How does a small protein grip a surface that mixes oily side chains, charged groups and exposed backbone? It has to cover the nonpolar parts without stranding polar groups away from water. That is the problem at this site on a bacterial YqgF/RNase H-like domain-containing protein, where a helix, strands and loops meet.

Target sequence: MNTVPVVLAVDPGSDKIGWAVVGYDLRTYEQGIAFVSEFHRVVRRIIAERRPEVMVMGAGTAGALVLRVLADLQIDLPVRIGDEVGSTAEARRRYFADHPPTGLWRLVPLGLQIPPRPVDDYAAVIIGERYIRTNGLAMAGT

Starting minibinder, 64 residues: QPKYIWIEVSVNDKPRRFPVKVLEDDEDDDNPIKIEINGKTYIAKSTKGIEEVLEEEFKKELNQ

Co-folded model of the target and the binder:
Amino acid sequence: MNTVPVVLAVDPGSDKIGWAVVGYDLRTYEQGIAFVSEFHRVVRRIIAERRPEVMVMGAGTAGALVLRVLADLQIDLPVRIGDEVGSTAEARRRYFADHPPTGLWRLVPLGLQIPPRPVDDYAAVIIGERYIRTNGLAMAGT
Amino acid sequence: QPKYIWIEVSVNDKPRRFPVKVLEDDEDDDNPIKIEINGKTYIAKSTKGIEEVLEEEFKKELNQ
Repeated sequence: MNTVPVVLAVDPGSDKIGWAVVGYDLRTYEQGIAFVSEFHRVVRRIIAERRPEVMVMGAGTAGALVLRVLADLQIDLPVRIGDEVGSTAEARRRYFADHPPTGLWRLVPLGLQIPPRPVDDYAAVIIGERYIRTNGLAMAGT
Repeated sequence: QPKYIWIEVSVNDKPRRFPVKVLEDDEDDDNPIKIEINGKTYIAKSTKGIEEVLEEEFKKELNQ
């Protein structure tokens, strides 16, 4: 069956890892947050179910821990280093676009509000989208 | 036992995958990652540092 190619994007953290499956059609097919100790299960599942072409990982220092986890898995999925500049701020904006403030909070500038949960999954979406925009709408062509 | 990951970089729109050996003495949250590429050891403070090393190696290959 015809399927759009996808990437597995990763926003690495020392405690929690944001991840997202983003297609070359720029749709997000799945996103989540995993503890570092559980991330190996997510990677195995996504490889089996989604067949991503590449993992796109944020360029920060927390990525080293995730690379050690990946080395232990000994998988063939190639890793690319993605652009995460400003991705946290954009992730916050993306969260509030999906979850607008309600009640009196509508009177408070968004820059003064903190999402009520981590948004590492949204940061991973943004990393994946940036990679695809740089490397490949032509791969999804028709 | 040494363990590898595949890291892909592009130079001049040409992709190249490198087998990167992760050298694991100890799991330590604050240590830079120690890696081996083509028999040479590097200390990377970040994944961006790893990418820079691999891009330079690929550029050398392209100029030969």

Every structure and every effect on binding described here comes from calculation, not measurement. All mutations are in the binder, and each mutant is built from and compared with the working design, the best so far.

Q: What happens on changing isoleucine 7 to methionine and serine 10 to glutamate?

A: Predicted affinity holds steady, so neither is kept. Met7 settles against target Val79 and Ile81, and position 10 trades its hydrogen bond to target Arg80 for a salt bridge. Binder Thr47 and Lys48 lose contacts with target Ala59, perhaps offsetting those gains.

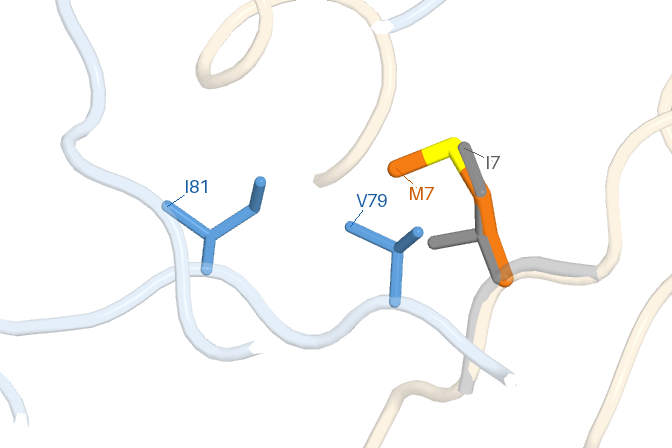
Isoleucine 7 to methionine near target Val79 and Ile81, with the old side chain gray, the new one orange and target residues blue. Dashes in these pictures mark polar contacts in a single prediction; the description keeps to bonds found in a majority of the models.

Q: What about valine 9 to isoleucine with valine 22 to leucine?

A: The calculation disfavors the pair. Leu22 reaches target Arg68 as well as Ala71, while position 9 stays peripheral. The cost may lie elsewhere, as binder Thr47 and Lys48 lose their hydrogen bonds to target Ala59.

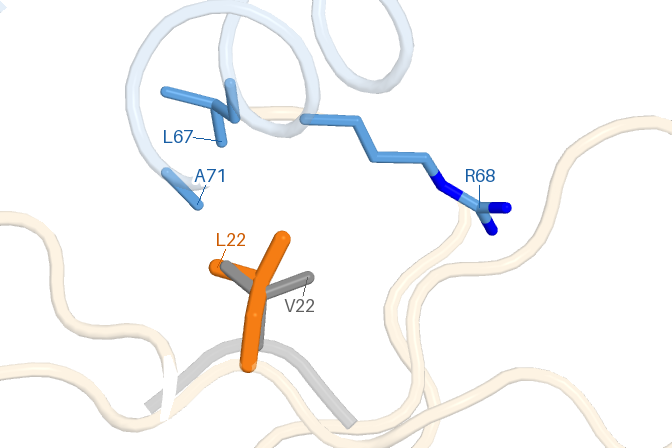
Valine 22 to leucine beside target Leu67, Arg68 and Ala71.

Q: How do glutamate 8 to glutamine and arginine 17 to phenylalanine fare?

A: Predicted affinity falls sharply, and the binder cannot be placed reliably. In the working design, Glu8 forms a salt bridge with target Arg80, and Arg17 rests on target Pro78. Neutral glutamine cannot supply that charge pairing, a plausible cause, although either mutation could be responsible.

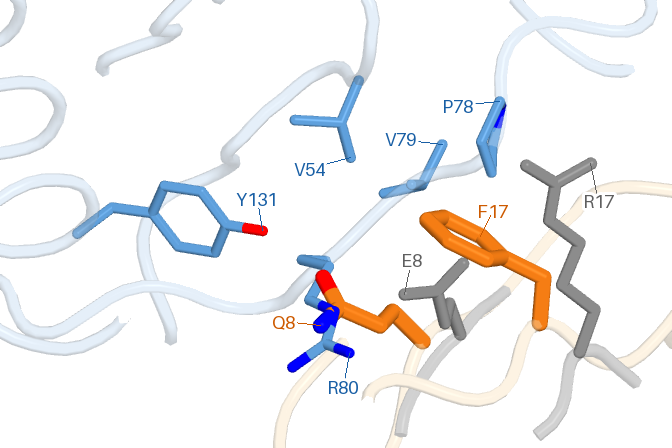
Glutamate 8 to glutamine and arginine 17 to phenylalanine, overlaid on the working design's pose near target Pro78, Val79 and Arg80.

Q: What follows from aspartate 28 to histidine and isoleucine 33 to valine?

A: The calculation sees little difference. Val33 keeps contact with target Ala64 but no longer reaches Leu67, and His28 gives up only a faint touch on target Arg68. A smaller aliphatic residue seems tolerable at 33.

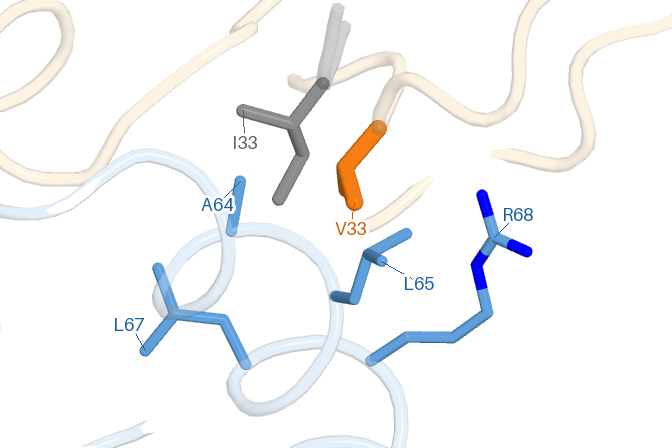
Isoleucine 33 to valine near target Ala64 and Leu67.

Q: And threonine 47 to glycine with lysine 48 to arginine?

A: Predicted affinity is about the same. Gly47 gives up threonine's packing, including that on target Leu67 and Ile81, but its backbone hydrogen-bonds to target Ala59 and Gly60. Arg48 adds packing against that alanine, which may compensate.

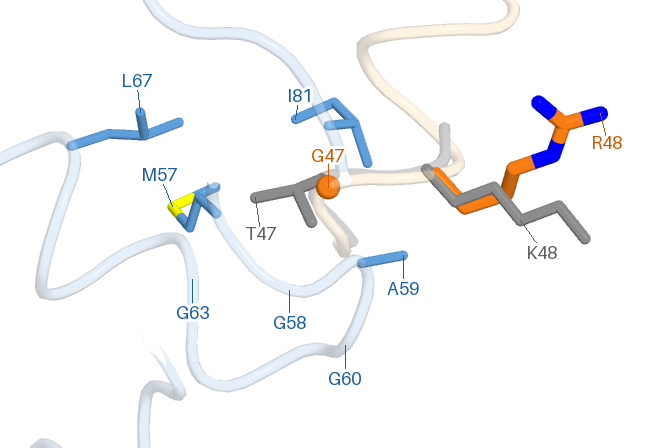
Threonine 47 to glycine and lysine 48 to arginine by target Ala59 and Gly60.

Q: What do glutamate 8 to aspartate and isoleucine 33 to tyrosine do?

A: This mutant is disfavored by the calculation. Asp8 keeps the backbone pairing with target Val79 but loses the salt bridge to Arg80, probably because it is shorter. Tyr33 gains hydrogen bonds to the target backbone at Thr61, Gly63 and Ala64, so added bonds alone do not guarantee improvement.

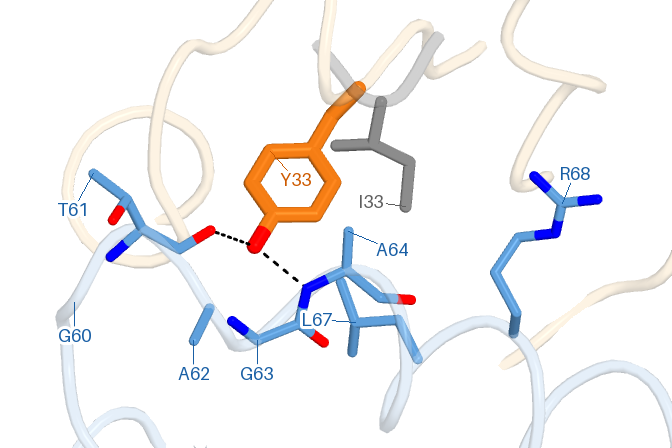
Isoleucine 33 to tyrosine near target Thr61, Gly63 and Ala64.

Q: How does proline 15 to valine combine with threonine 47 to glycine?

A: Predicted affinity rises, and this becomes the working design. The contacts offer little explanation: Val15 only grazes target Arg80, and Gly47 sheds threonine's hydrogen bonds and close packing. Binder Glu8 does gain a backbone hydrogen bond with target Arg80, possibly through a small adjustment of the strand.

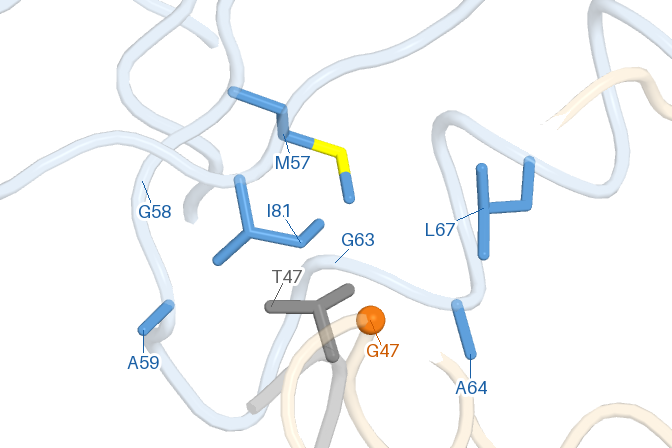
Threonine 47 to glycine near target Met57, Leu67 and Ile81.

Q: What comes of isoleucine 7 to valine and serine 46 to proline?

A: The calculation strongly disfavors them. Val7 adds contacts with target Leu67 and Ile81, but Pro46 draws away from target Thr61 and the binder shifts. Its Lys3 loses the salt bridge to target Asp72, and its Trp6 leaves target Asp76. Proline's restricted backbone may drive the movement.

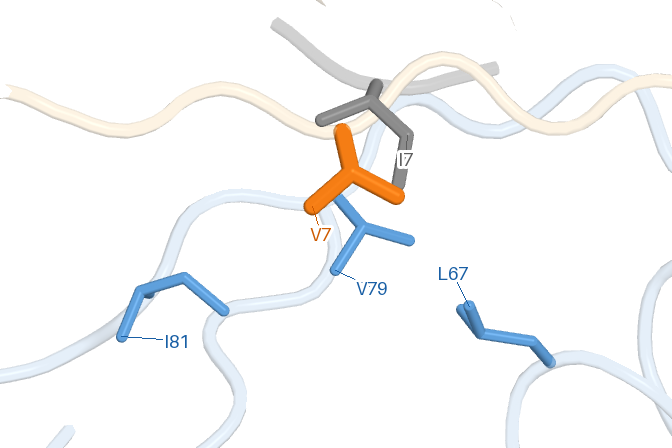
Isoleucine 7 to valine among target Leu67, Val79 and Ile81.

Q: What about alanine 44 to valine with glutamate 51 to tyrosine?

A: Predicted affinity drops steeply. On the binder helix, Tyr51 lies against target Ile81 as glutamate does, and position 44 still only brushes target Ala64. These contacts do not account for the loss.

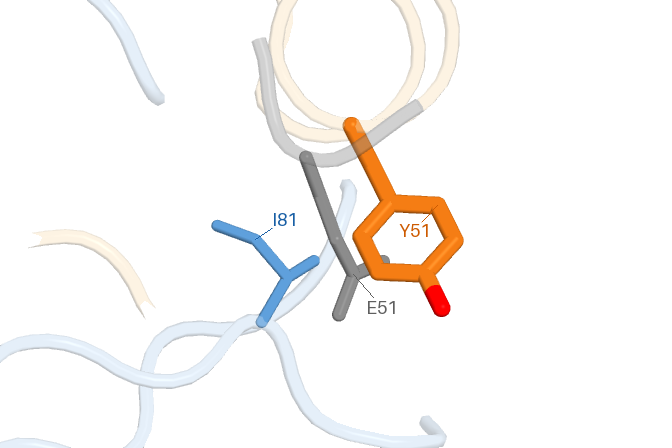
Glutamate 51 to tyrosine beside target Ile81.

Q: How do isoleucine 7 to methionine and proline 19 to lysine fare?

A: The pair is favored by the calculation, and both join the working design. Position 7 moves its packing from target Val79 to Ile81, and binder Glu8 gains contact with target Pro78. Lys19 has no lasting target contact, yet Met7 brings no gain in its earlier pairing, so methionine alone cannot be credited.

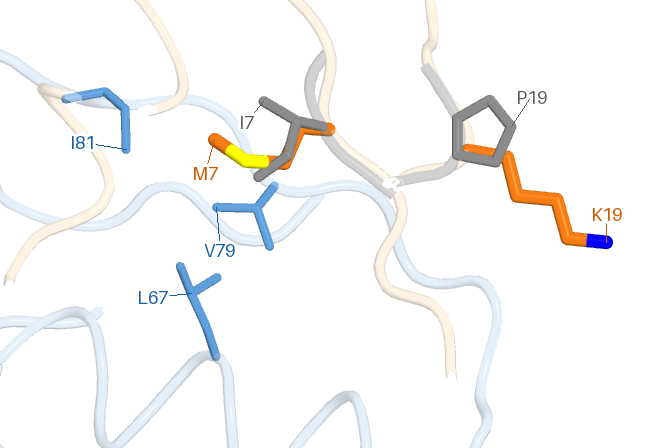
Isoleucine 7 to methionine and proline 19 to lysine, with target Leu67, Val79 and Ile81.

Q: What happens with valine 15 to alanine and isoleucine 33 to glutamine?

A: There is a large fall in predicted affinity. Position 33 loses its packing on target Leu67, a nonpolar surface that probably suits an amide poorly. Ala15 remains marginal, while binder Glu8 loses its contact with target Pro78 and its backbone hydrogen bond with Arg80.

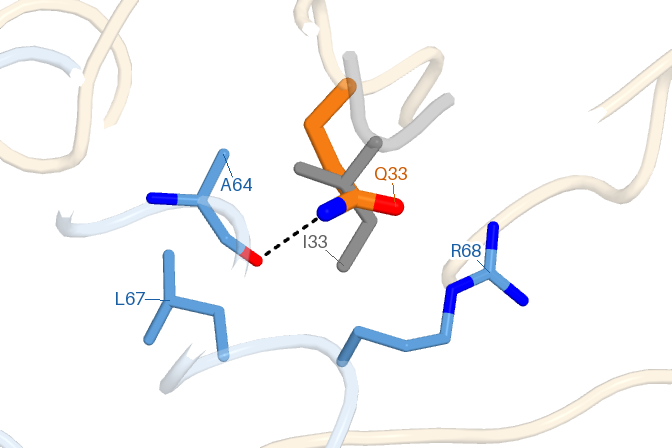
Isoleucine 33 to glutamine near target Ala64, Leu67 and Arg68.

Q: And valine 22 to methionine with serine 46 to asparagine?

A: The calculation has no clear preference. Met22 extends to target Arg68, and Asn46 adds a hydrogen bond to the backbone of target Ala59. Binder Glu8 loses its backbone hydrogen bond with target Arg80, which may even things out.

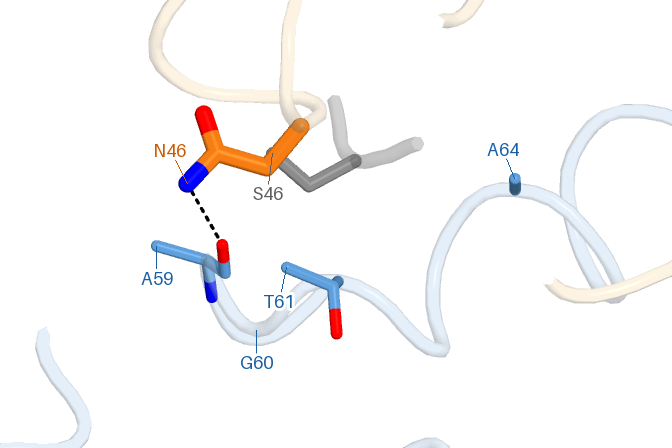
Serine 46 to asparagine beside target Ala59 and Thr61.

Q: What do tryptophan 6 to phenylalanine and lysine 45 to arginine do?

A: Predicted affinity hardly moves. The smaller ring still lies on target Asp76 and Pro78, and the backbone pairing with Val79 survives. Arg45, like lysine, merely skims target Thr61 and Ala64.

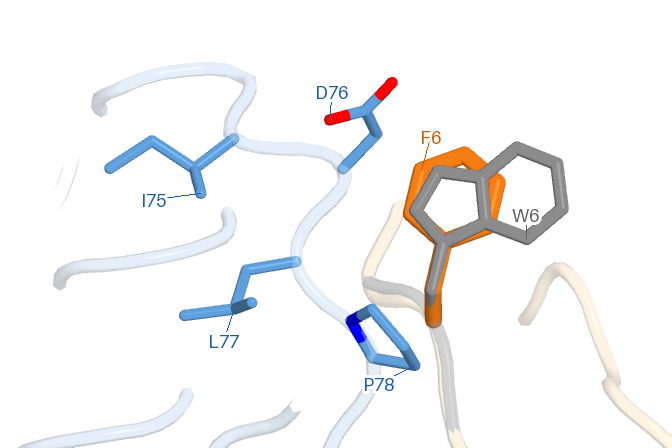
Tryptophan 6 to phenylalanine near target Asp76 and Pro78.

Q: What follows from valine 9 to glutamine and glutamate 51 to phenylalanine?

A: Predicted affinity falls. Gln9 stays peripheral, while Phe51 spreads from target Ile81 onto Val79 and Arg80. Binder Met7 moves from target Ile81 to Leu67, and binder Glu8 loses its backbone hydrogen bond with target Arg80, suggesting that the ring crowds the binder's first strand.

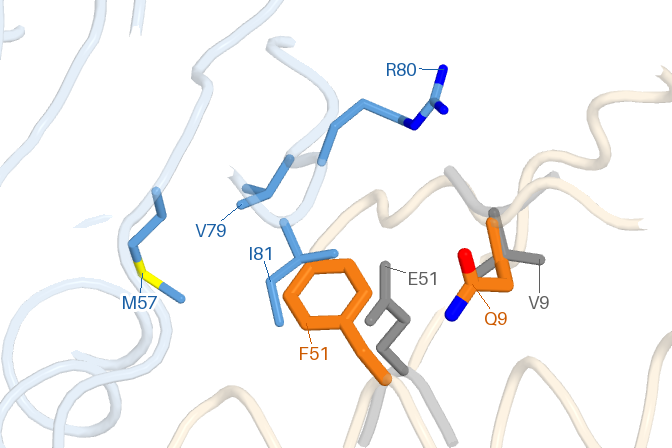
Glutamate 51 to phenylalanine and valine 9 to glutamine, with target Val79, Arg80 and Ile81.

Q: What about proline 2 to glutamate with proline 32 to valine?

A: The calculation favors this mutant, which becomes the working design. Glu2, like proline, scarcely meets target Gln74. Loop residue Val32 gains a backbone hydrogen bond with target Arg68, and binder Asp30 forms a salt bridge to the same arginine. Removing the proline ring may let this loop fit better.

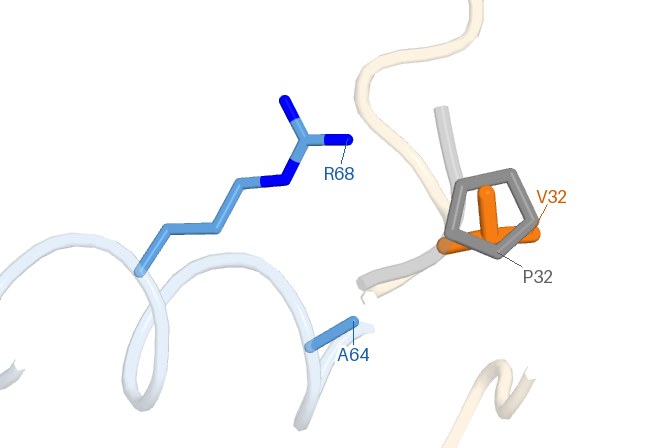
Proline 32 to valine near target Ala64 and Arg68.

Q: How do asparagine 31 to histidine and serine 46 to aspartate fare?

A: Predicted affinity stays level. His31 remains at the fringe of the target helix, and Asp46 closes against target Thr61. Binder Asp30 loses its salt bridge to target Arg68, so that bridge seems replaceable.

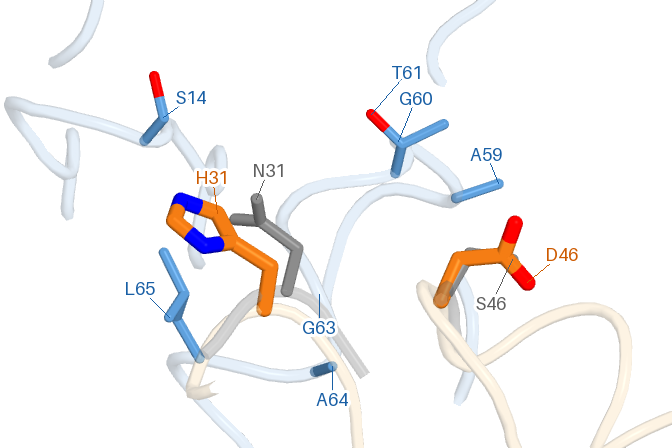
Serine 46 to aspartate and asparagine 31 to histidine, with target Thr61, Ala64 and Leu65.

Q: What comes of valine 32 to glycine and glycine 47 to threonine?

A: They are disfavored by the calculation. Gly32 keeps the backbone hydrogen bond with target Arg68. Thr47 presses against target Met57, Gly63, Leu67 and Ile81 and bonds to Gly58, but binder Lys45 loses its backbone bond to target Ala64, and binder Lys48 leaves target Ala59. Threonine's bulk or a looser loop at 32 could be responsible.

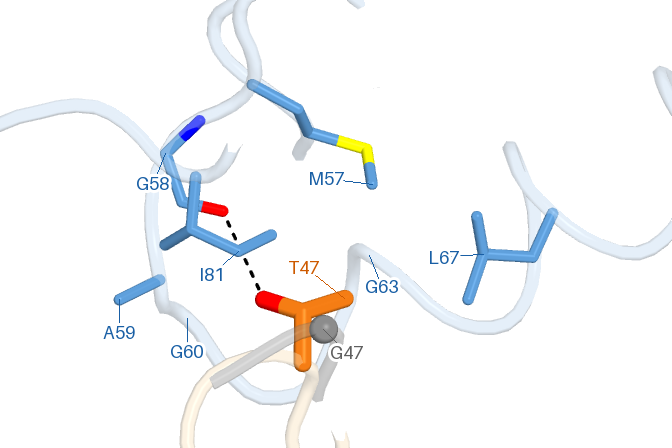
Glycine 47 to threonine among target Met57, Gly58, Leu67 and Ile81.

Q: And aspartate 30 to proline with lysine 45 to asparagine?

A: The calculation is indifferent. Pro30 forfeits the salt bridge to target Arg68. Asn45 preserves the backbone bond to target Ala64 and adds packing on Thr61, perhaps an even trade.

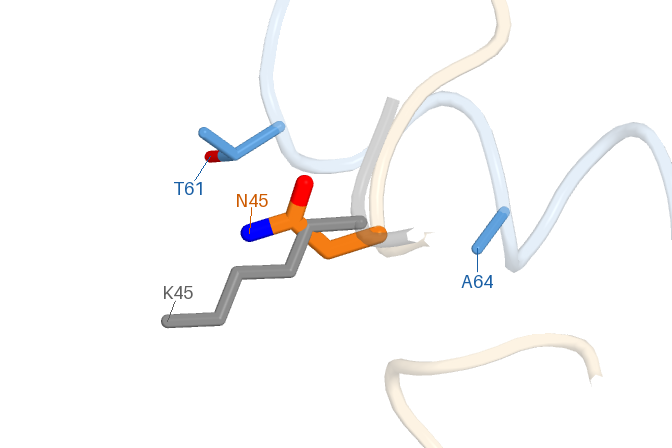
Lysine 45 to asparagine beside target Thr61 and Ala64.

Q: What happens with tryptophan 6 to valine and valine 32 to aspartate?

A: Predicted affinity is essentially unchanged. Val6 still contacts target Asp76 and Pro78 and pairs with Val79, and Asp32 retains the bond with target Arg68. These hydrogen bonds use the backbone, which may explain why such different side chains serve.

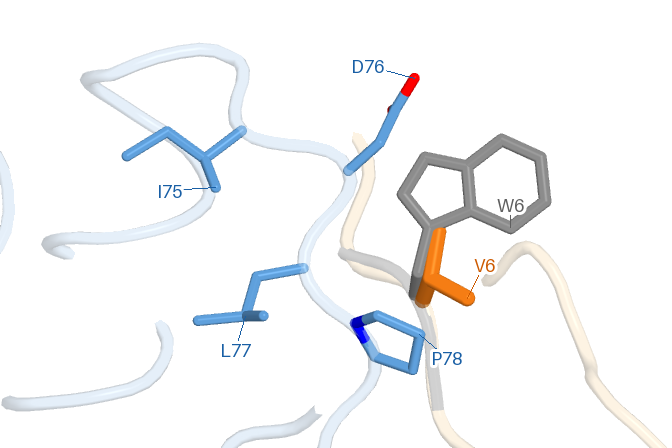
Tryptophan 6 to valine near target Asp76 and Pro78.

The best design overall carries proline 2 to glutamate, isoleucine 7 to methionine, proline 15 to valine, proline 19 to lysine, proline 32 to valine and threonine 47 to glycine. Its predicted affinity is far above that of the start, and its interface is modelled with confidence.

Final sequence: QEKYIWMEVSVNDKVRRFKVKVLEDDEDDDNVIKIEINGKTYIAKSGKGIEEVLEEEFKKELNQ

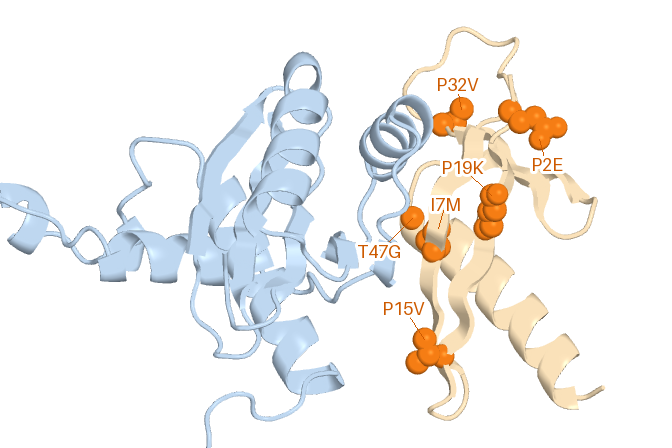
The final complex, with the target pale blue, the binder pale orange and side chains that differ from the start as orange spheres.

The predictions favor a binder strand whose backbone pairs with target Val79 through positions 6 and 8. Glutamate at 8 appears to have the charge and reach for target Arg80, methionine at 7 covers target Ile81, and position 6 accepts aromatic or branched nonpolar residues. Against the target helix, aliphatic Ile5, Val22 and Ile33 provide the packing, while Lys3 pairs with target Asp72 and the loop around position 32 engages target Arg68.

Glycine at 47 is favored in some combinations. Every favored mutant also removes a proline, though paired mutations leave individual credit uncertain. With the same caution, the predictions argue against shortening or neutralizing binder Glu8, polar residues at 33, proline at 46 and aromatic rings at 51.